Antibody variants against a MarR-type helix-turn-helix protein

An arginine projects from a helix of the target, an HTH marR-type domain-containing protein from Lactobacillaceae. It shares the antibody's binding site with a tyrosine, some strand residues and a loop bearing a lysine.

Target sequence: MTHHFYETCAYFTAARYMRTVEGLATQTFQPTGMKPAYSYIMLALEDRHPQTVTDLATTLGYDRSSIYRMVQRLEQRGLVRLYPVGKSATVDLLPNSAAFLKTANQCLSAWGQLTDAKLGPDKAAMTRLLTTNNAKLRS

Starting antibody Fv: VH: EVQLVESGGGLVQPGGSLRLSCAASGFTFSDYEMNWVRQAPGKGLEWVSWIFLGGNFKYYADSVKGRFTISRDNAKNSLSLQMNSLRDEDTAVYYCARDNDDSSGHHADVWGQGTTVTVSS VL: DIQMTQSPSSVSASVGDRVTITCRASQGIKNELAWYQQKPGKAPKFLIYAASNLQSGVPSRFSGSGSGTDFTLTISSLQPEDFATYYCLQSYSGRDTFGGGTKVEIK

Structure prediction before any mutation:
Amino acid sequence: MTHHFYETCAYFTAARYMRTVEGLATQTFQPTGMKPAYSYIMLALEDRHPQTVTDLATTLGYDRSSIYRMVQRLEQRGLVRLYPVGKSATVDLLPNSAAFLKTANQCLSAWGQLTDAKLGPDKAAMTRLLTTNNAKLRS
Amino acid sequence: EVQLVESGGGLVQPGGSLRLSCAASGFTFSDYEMNWVRQAPGKGLEWVSWIFLGGNFKYYADSVKGRFTISRDNAKNSLSLQMNSLRDEDTAVYYCARDNDDSSGHHADVWGQGTTVTVSS
Amino acid sequence: DIQMTQSPSSVSASVGDRVTITCRASQGIKNELAWYQQKPGKAPKFLIYAASNLQSGVPSRFSGSGSGTDFTLTISSLQPEDFATYYCLQSYSGRDTFGGGTKVEIK
Repeated sequence: MTHHFYETCAYFTAARYMRTVEGLATQTFQPTGMKPAYSYIMLALEDRHPQTVTDLATTLGYDRSSIYRMVQRLEQRGLVRLYPVGKSATVDLLPNSAAFLKTANQCLSAWGQLTDAKLGPDKAAMTRLLTTNNAKLRS
Repeated sequence: EVQLVESGGGLVQPGGSLRLSCAASGFTFSDYEMNWVRQAPGKGLEWVSWIFLGGNFKYYADSVKGRFTISRDNAKNSLSLQMNSLRDEDTAVYYCARDNDDSSGHHADVWGQGTTVTVSS
Repeated sequence: DIQMTQSPSSVSASVGDRVTITCRASQGIKNELAWYQQKPGKAPKFLIYAASNLQSGVPSRFSGSGSGTDFTLTISSLQPEDFATYYCLQSYSGRDTFGGGTKVEIK
């Protein structure tokens, strides 16, 4: 008797895929000297800064305490500053972030090329479905 | 169940010190900002202090600034208020309250039962 | 600081009455206003956030409205357990301020 979850369970198939992707992304983003999540925080700030810890958490799909801890590490590296505006914790880029952002953008481009090559035309359909299905599960 | 329990209240002379504590349970303490709010006998509510989820940003009411220090220990799920140079007007019930941050701003949504501080000779 | 002027300071009412309480902010606070109920010897109870949203478990006879500077809490049909003091709170400025409170008491 065999179970069918290996290829059909939304939780298991996503979790297995994420474990594989994390290894590849960690290698690809290694030139930044930080795990890939830090690059995505910095790239989100490149798109719009300043923004709050709450905004970053919502946009990137993290809880606020996880974003706060990662932002503190980025602040220790001199890449961002974290400061209060009212009761909001606000994050802004520092001038020293320019070199990090250049490297992060190069890593993101390399990641895009790697996943284009390995996933082929299925990549676009997959990322579209992940985005729309995540929105359905959050509603 | 979400709970906040204050302790450390008591009788103290003017100029004295007290340290209040608030034990949190039933939720992930490190995900929430926290408040102290007080109420003098027969009076309304007065916000006292606020602390960010990480403990690195703090605000105080002008009436307590320089005398009170808010702090938190996220490993122990505890909030504290160190009260120095106490005055008669600091006599109140002190509540700790959890702040809920959403798209509509911040609100103190869960309150403890309070602990009484009496400053009297 | 933003001053919150709450009125009336007290109201005498009977069970079944409609009760209306107002808060006015000294400057615009958008919808960043909350309402609390407090009974003697008890901690405040959270009723309404963002001016008009009922907290889970709050009876539907409570409603809030307003934006900017003028806000209203309404109890559509007063019940015996609603005799209490009610406070508004602004959280717009980062330095919270409460209204002075409205005591709702038995006529």

Every structure and binding effect described here is a computer prediction, not a measurement. HC and LC mark the antibody's heavy and light chains, and residues without a prefix belong to the target. Numbering is sequential along each chain. Each variant is compared with the reference, the best design so far.

What does HC F57W do in CDR-H2? It scores above the starting design and becomes the reference. Both rings lie against Leu82, Tyr83, Pro84 and Ala89, so the larger indole probably covers the same strand surface more fully. The gain comes although HC Asn56 stops packing against Tyr68.

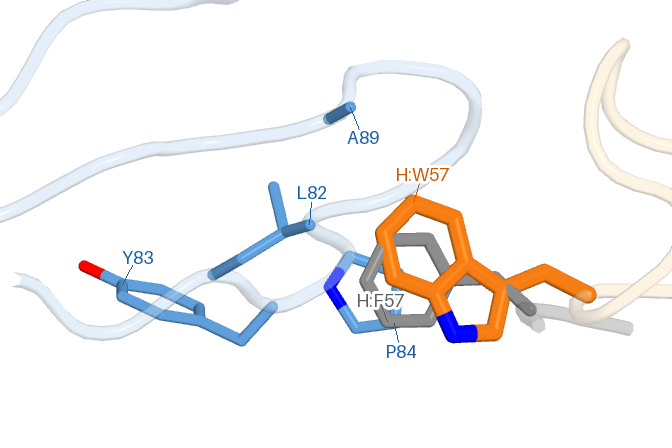
HC F57W, with the old side chain gray, the new one orange, and target Leu82, Tyr83, Pro84 and Ala89 blue. Only one of the repeated predictions is pictured each time, with dashes for its possible hydrogen bonds; the text follows the consensus of the predictions, so the two can differ.

How does HC S30D in CDR-H1 fare? It is predicted to be beneficial and is kept. Either side chain only grazes Ser65, but neighbouring HC Asp31 gains a hydrogen bond to the Ser65 backbone, so the effect may be indirect.

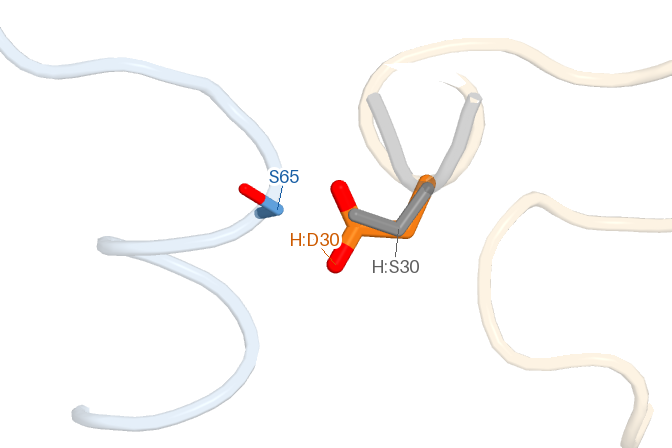
HC S30D beside target Ser65.

What follows from HC N56Y in CDR-H2? The variant is a poorer predicted binder and is dropped. The asparagine hydrogen-bonds to Tyr68, whereas the new tyrosine hardly meets it. A larger ring apparently cannot stand in for a well-placed amide.

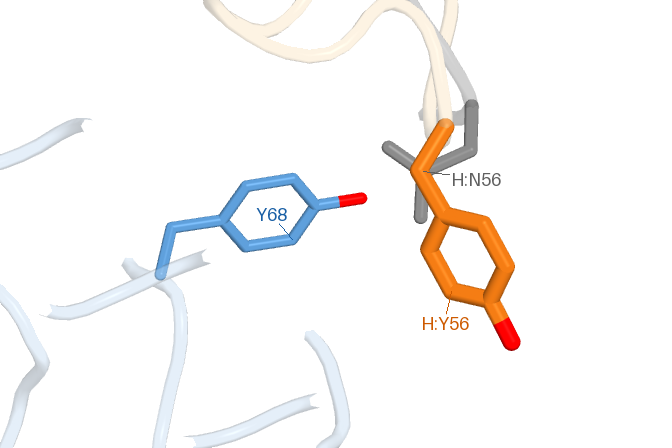
HC N56Y beside target Tyr68.

Where does HC D31A in CDR-H1 rank? It scores below the reference, so aspartate stays. Alanine keeps the backbone hydrogen bond to Arg64 but loses the packing against Asp63 and the hydrogen bonds to Ser65. Those losses seem to outweigh any relief from removing a negative charge near Asp63.

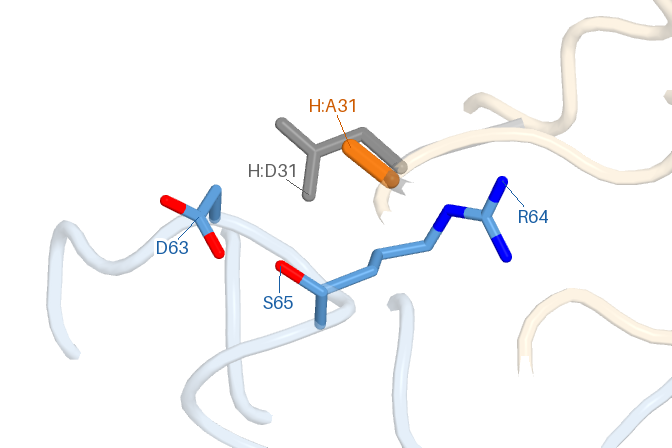
HC D31A with target Asp63, Arg64 and Ser65.

What happens when HC E33D shortens an acid in CDR-H1? The result is a better predicted binder and the new reference. Both acids form a salt bridge with Arg64, so the contacts do not explain the gain. Aspartate may simply have less flexibility to lose on pairing.

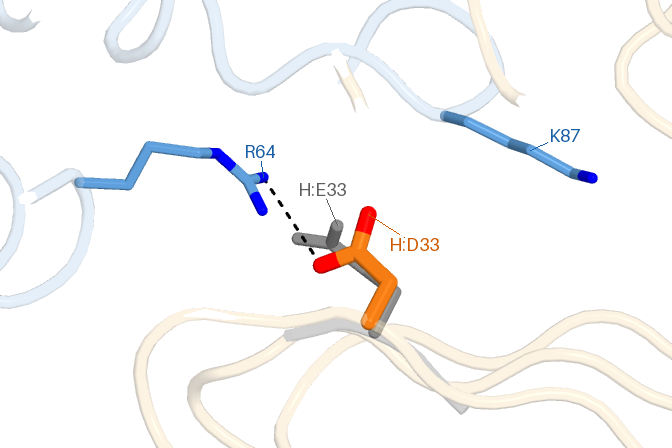
HC E33D with target Arg64 and Lys87.

How do HC D30S in CDR-H1 and HC D102R in CDR-H3 perform together? The pair is predicted to be neutral and is not adopted. HC position 30 gives up a faint contact with Arg69, and HC position 102 only brushes Thr54 with either charge. Both look peripheral, though opposing effects could cancel.

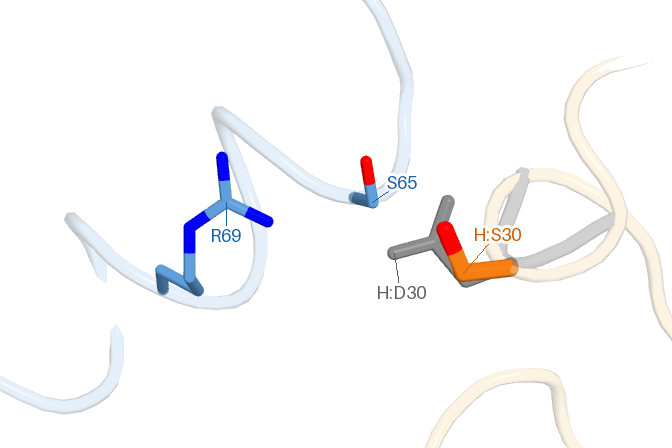
HC D30S with target Ser65 and Arg69.

What comes of combining HC D33T in CDR-H1 with LC D96S in CDR-L3? This variant scores far below the reference and is discarded. The replacements remove acids that pair with Arg64 and Lys87, respectively. Losing those salt bridges is a plausible cause, but the complex cannot be modelled reliably, and neither replacement can be singled out.

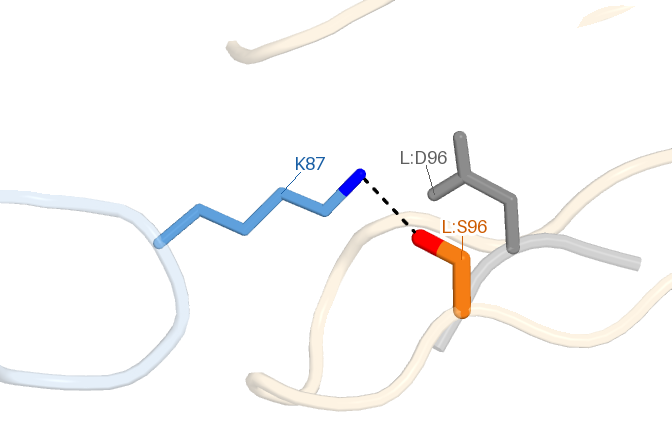
LC D96S beside target Lys87.

What is the effect of HC Y32F in CDR-H1? It scores level with the reference, which is retained. Either ring makes only glancing contact with Arg64, suggesting that the hydroxyl contributes little.

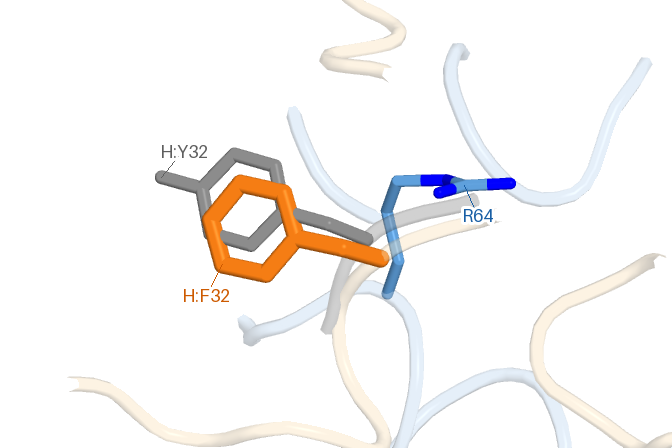
HC Y32F beside target Arg64.

How does HC D33Y in CDR-H1 compare? It is predicted to be strongly deleterious, and aspartate remains. The salt bridge to Arg64 disappears, and the tyrosine merely skims Thr54 and Lys87. Despite new backbone hydrogen bonds to Arg64, packing is lost between HC Leu53 and Tyr68, HC Tyr59 and Lys87, and HC Asp101 and Arg64. Both the missing charge and the added bulk probably matter.

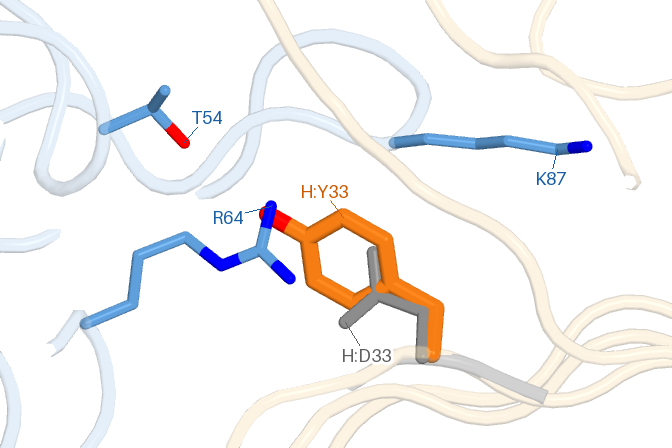
HC D33Y with target Thr54, Arg64 and Lys87.

What if HC D30S in CDR-H1 accompanies HC W57R in CDR-H2? The combination is a poorer predicted binder and is set aside. The arginine still meets Pro84 and hydrogen-bonds to the backbone of Gly86 and Ser88, but abandons Leu82, Tyr83 and Ala89. HC position 30 again loses its slight contact with Arg69. Uncovering the strands is the likelier cause, although this variant does not isolate it.

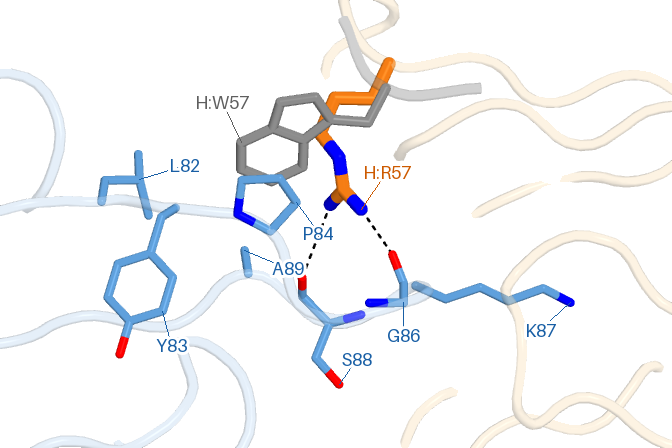
HC W57R with target Leu82, Tyr83, Pro84, Gly86, Lys87, Ser88 and Ala89.

What do HC D31N in CDR-H1 and HC D99E in CDR-H3 do jointly? They score above the reference, and both are carried forward. HC Asn31 rests against Asp63 without a like charge and hydrogen-bonds to the backbone of Arg64 and Ser65, though the bond to the Ser65 side chain goes. The longer HC Glu99 keeps the salt bridge to Lys87 and adds packing against it, while HC Tyr59 loses its own. Either replacement, or both, could supply the gain.

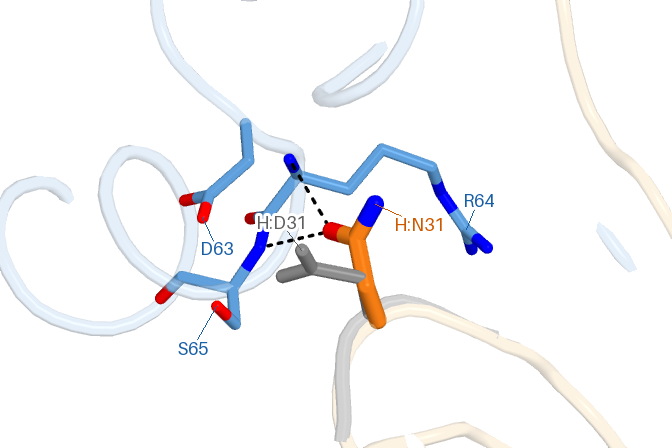
HC D31N with target Asp63, Arg64 and Ser65.

How does HC D101Q in CDR-H3 turn out? It is predicted to be neutral, leaving the reference unchanged. Glutamine preserves the hydrogen bond to Thr54 and the packing against Thr54 and Arg64, but forms no salt bridge. This charge seems dispensable, perhaps because HC Asp33 already pairs with Arg64.

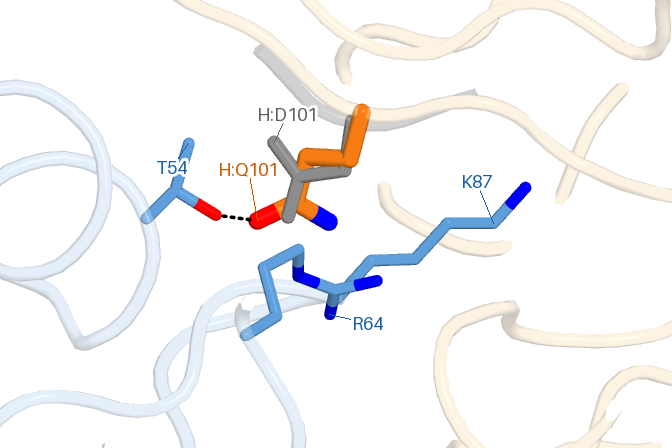
HC D101Q with target Thr54, Arg64 and Lys87.

What results from HC F52K in CDR-H2? The variant is a far poorer predicted binder and is rejected. Lysine trades the ring's contacts with Tyr68 and Ala89 for a hydrogen bond to the Lys87 backbone, and the salt bridge from HC Asp33 to Arg64 is also lost. A positive charge is probably ill suited to a packing site near Arg64 and Lys87.

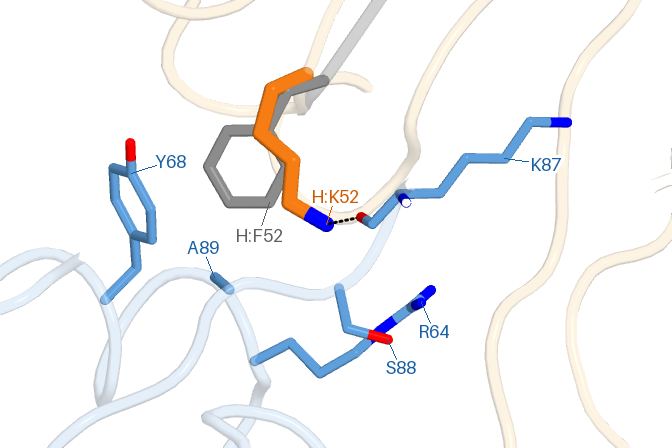
HC F52K with target Arg64, Tyr68, Lys87, Ser88 and Ala89.

Where does HC W50L in CDR-H2 land? It scores below the reference, so tryptophan is kept. The indole lies against Lys87, while leucine finds no lasting contact. HC Phe52 also leaves Tyr68 for Pro84, Lys87 and Ser88, suggesting that the large ring both supports the lysine and positions its neighbour.

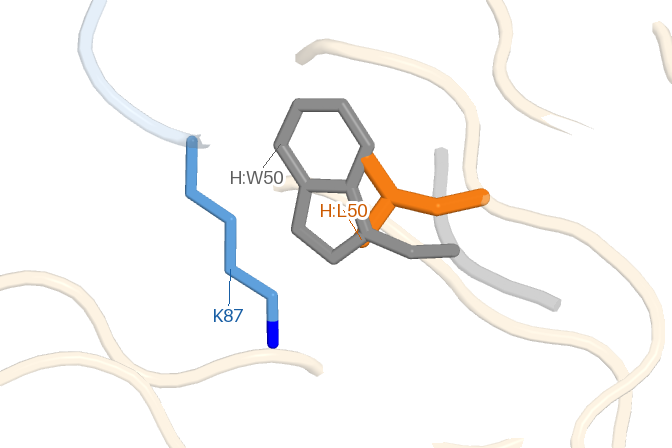
HC W50L beside target Lys87.

What does HC L53E bring to CDR-H2? It is predicted to be strongly deleterious and is not kept. Leucine fits against Arg64, Ser65 and Tyr68. Glutamate instead forms a salt bridge with Arg64 and a hydrogen bond with Ser65, while HC Asn31 loses its bond to the Ser65 backbone. The new polar contacts probably cannot repay the lost packing and the cost of stripping water from a carboxylate.

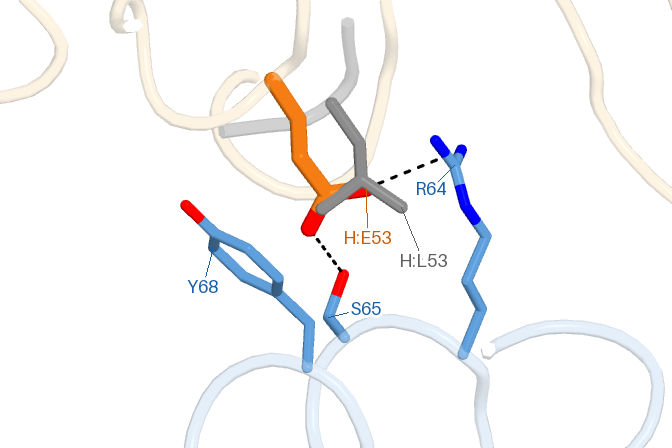
HC L53E with target Arg64, Ser65 and Tyr68.

How does HC D30S in CDR-H1 behave alone? It scores about the same as the reference, and aspartate stays. Only a faint contact with Arg69 is lost. The earlier advantage of aspartate is not evident in this background, and the contacts do not say why.

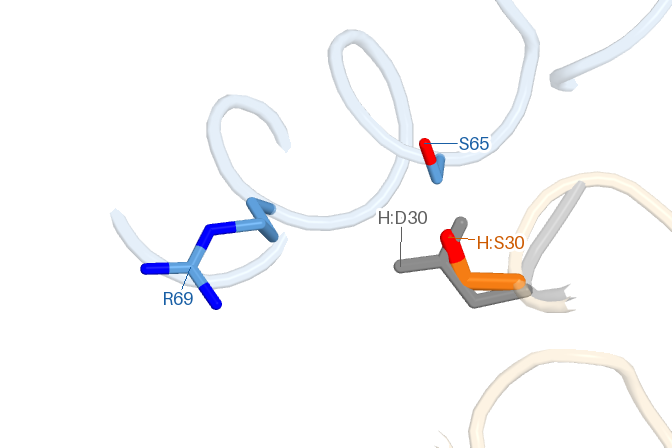
HC D30S near target Ser65 and Arg69.

The best design overall carries HC S30D, D31N, E33D, F57W and D99E, with LC unchanged. It scores far above the start, and its interface is modelled with confidence.

Final sequence: VH: EVQLVESGGGLVQPGGSLRLSCAASGFTFDNYDMNWVRQAPGKGLEWVSWIFLGGNWKYYADSVKGRFTISRDNAKNSLSLQMNSLRDEDTAVYYCARENDDSSGHHADVWGQGTTVTVSS VL: DIQMTQSPSSVSASVGDRVTITCRASQGIKNELAWYQQKPGKAPKFLIYAASNLQSGVPSRFSGSGSGTDFTLTISSLQPEDFATYYCLQSYSGRDTFGGGTKVEIK

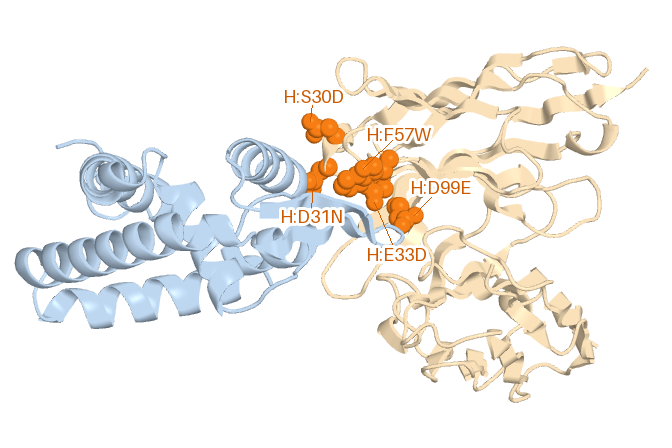
The whole final complex, with the target pale blue, the antibody pale orange and the side chains that differ from the start as orange spheres.

For this target, the predictions favor well-placed acids facing Arg64 and Lys87, surrounded by nonpolar packing. Arg64 is best served by a short acid at HC position 33, while HC position 101 tolerates a neutral amide. Lys87 is met by HC Glu99, LC Asp96 and the broad ring of HC Trp50, although those acids are never varied alone. In CDR-H2, the predictions favor HC Phe52 and HC Leu53 against Tyr68, HC Asn56 hydrogen-bonded to it, and a large aromatic at HC position 57 over the strands. HC position 31 appears to suit a polar side chain that can hydrogen-bond around Ser65, whereas HC positions 30 and 32 look more forgiving.

The changes to avoid are putting charges at the packing positions of CDR-H2, shrinking HC Trp50, cutting HC position 31 back to alanine, and placing tyrosine at HC position 33 or 56. A new salt bridge or hydrogen bond is not expected to help here when it costs close nonpolar contact.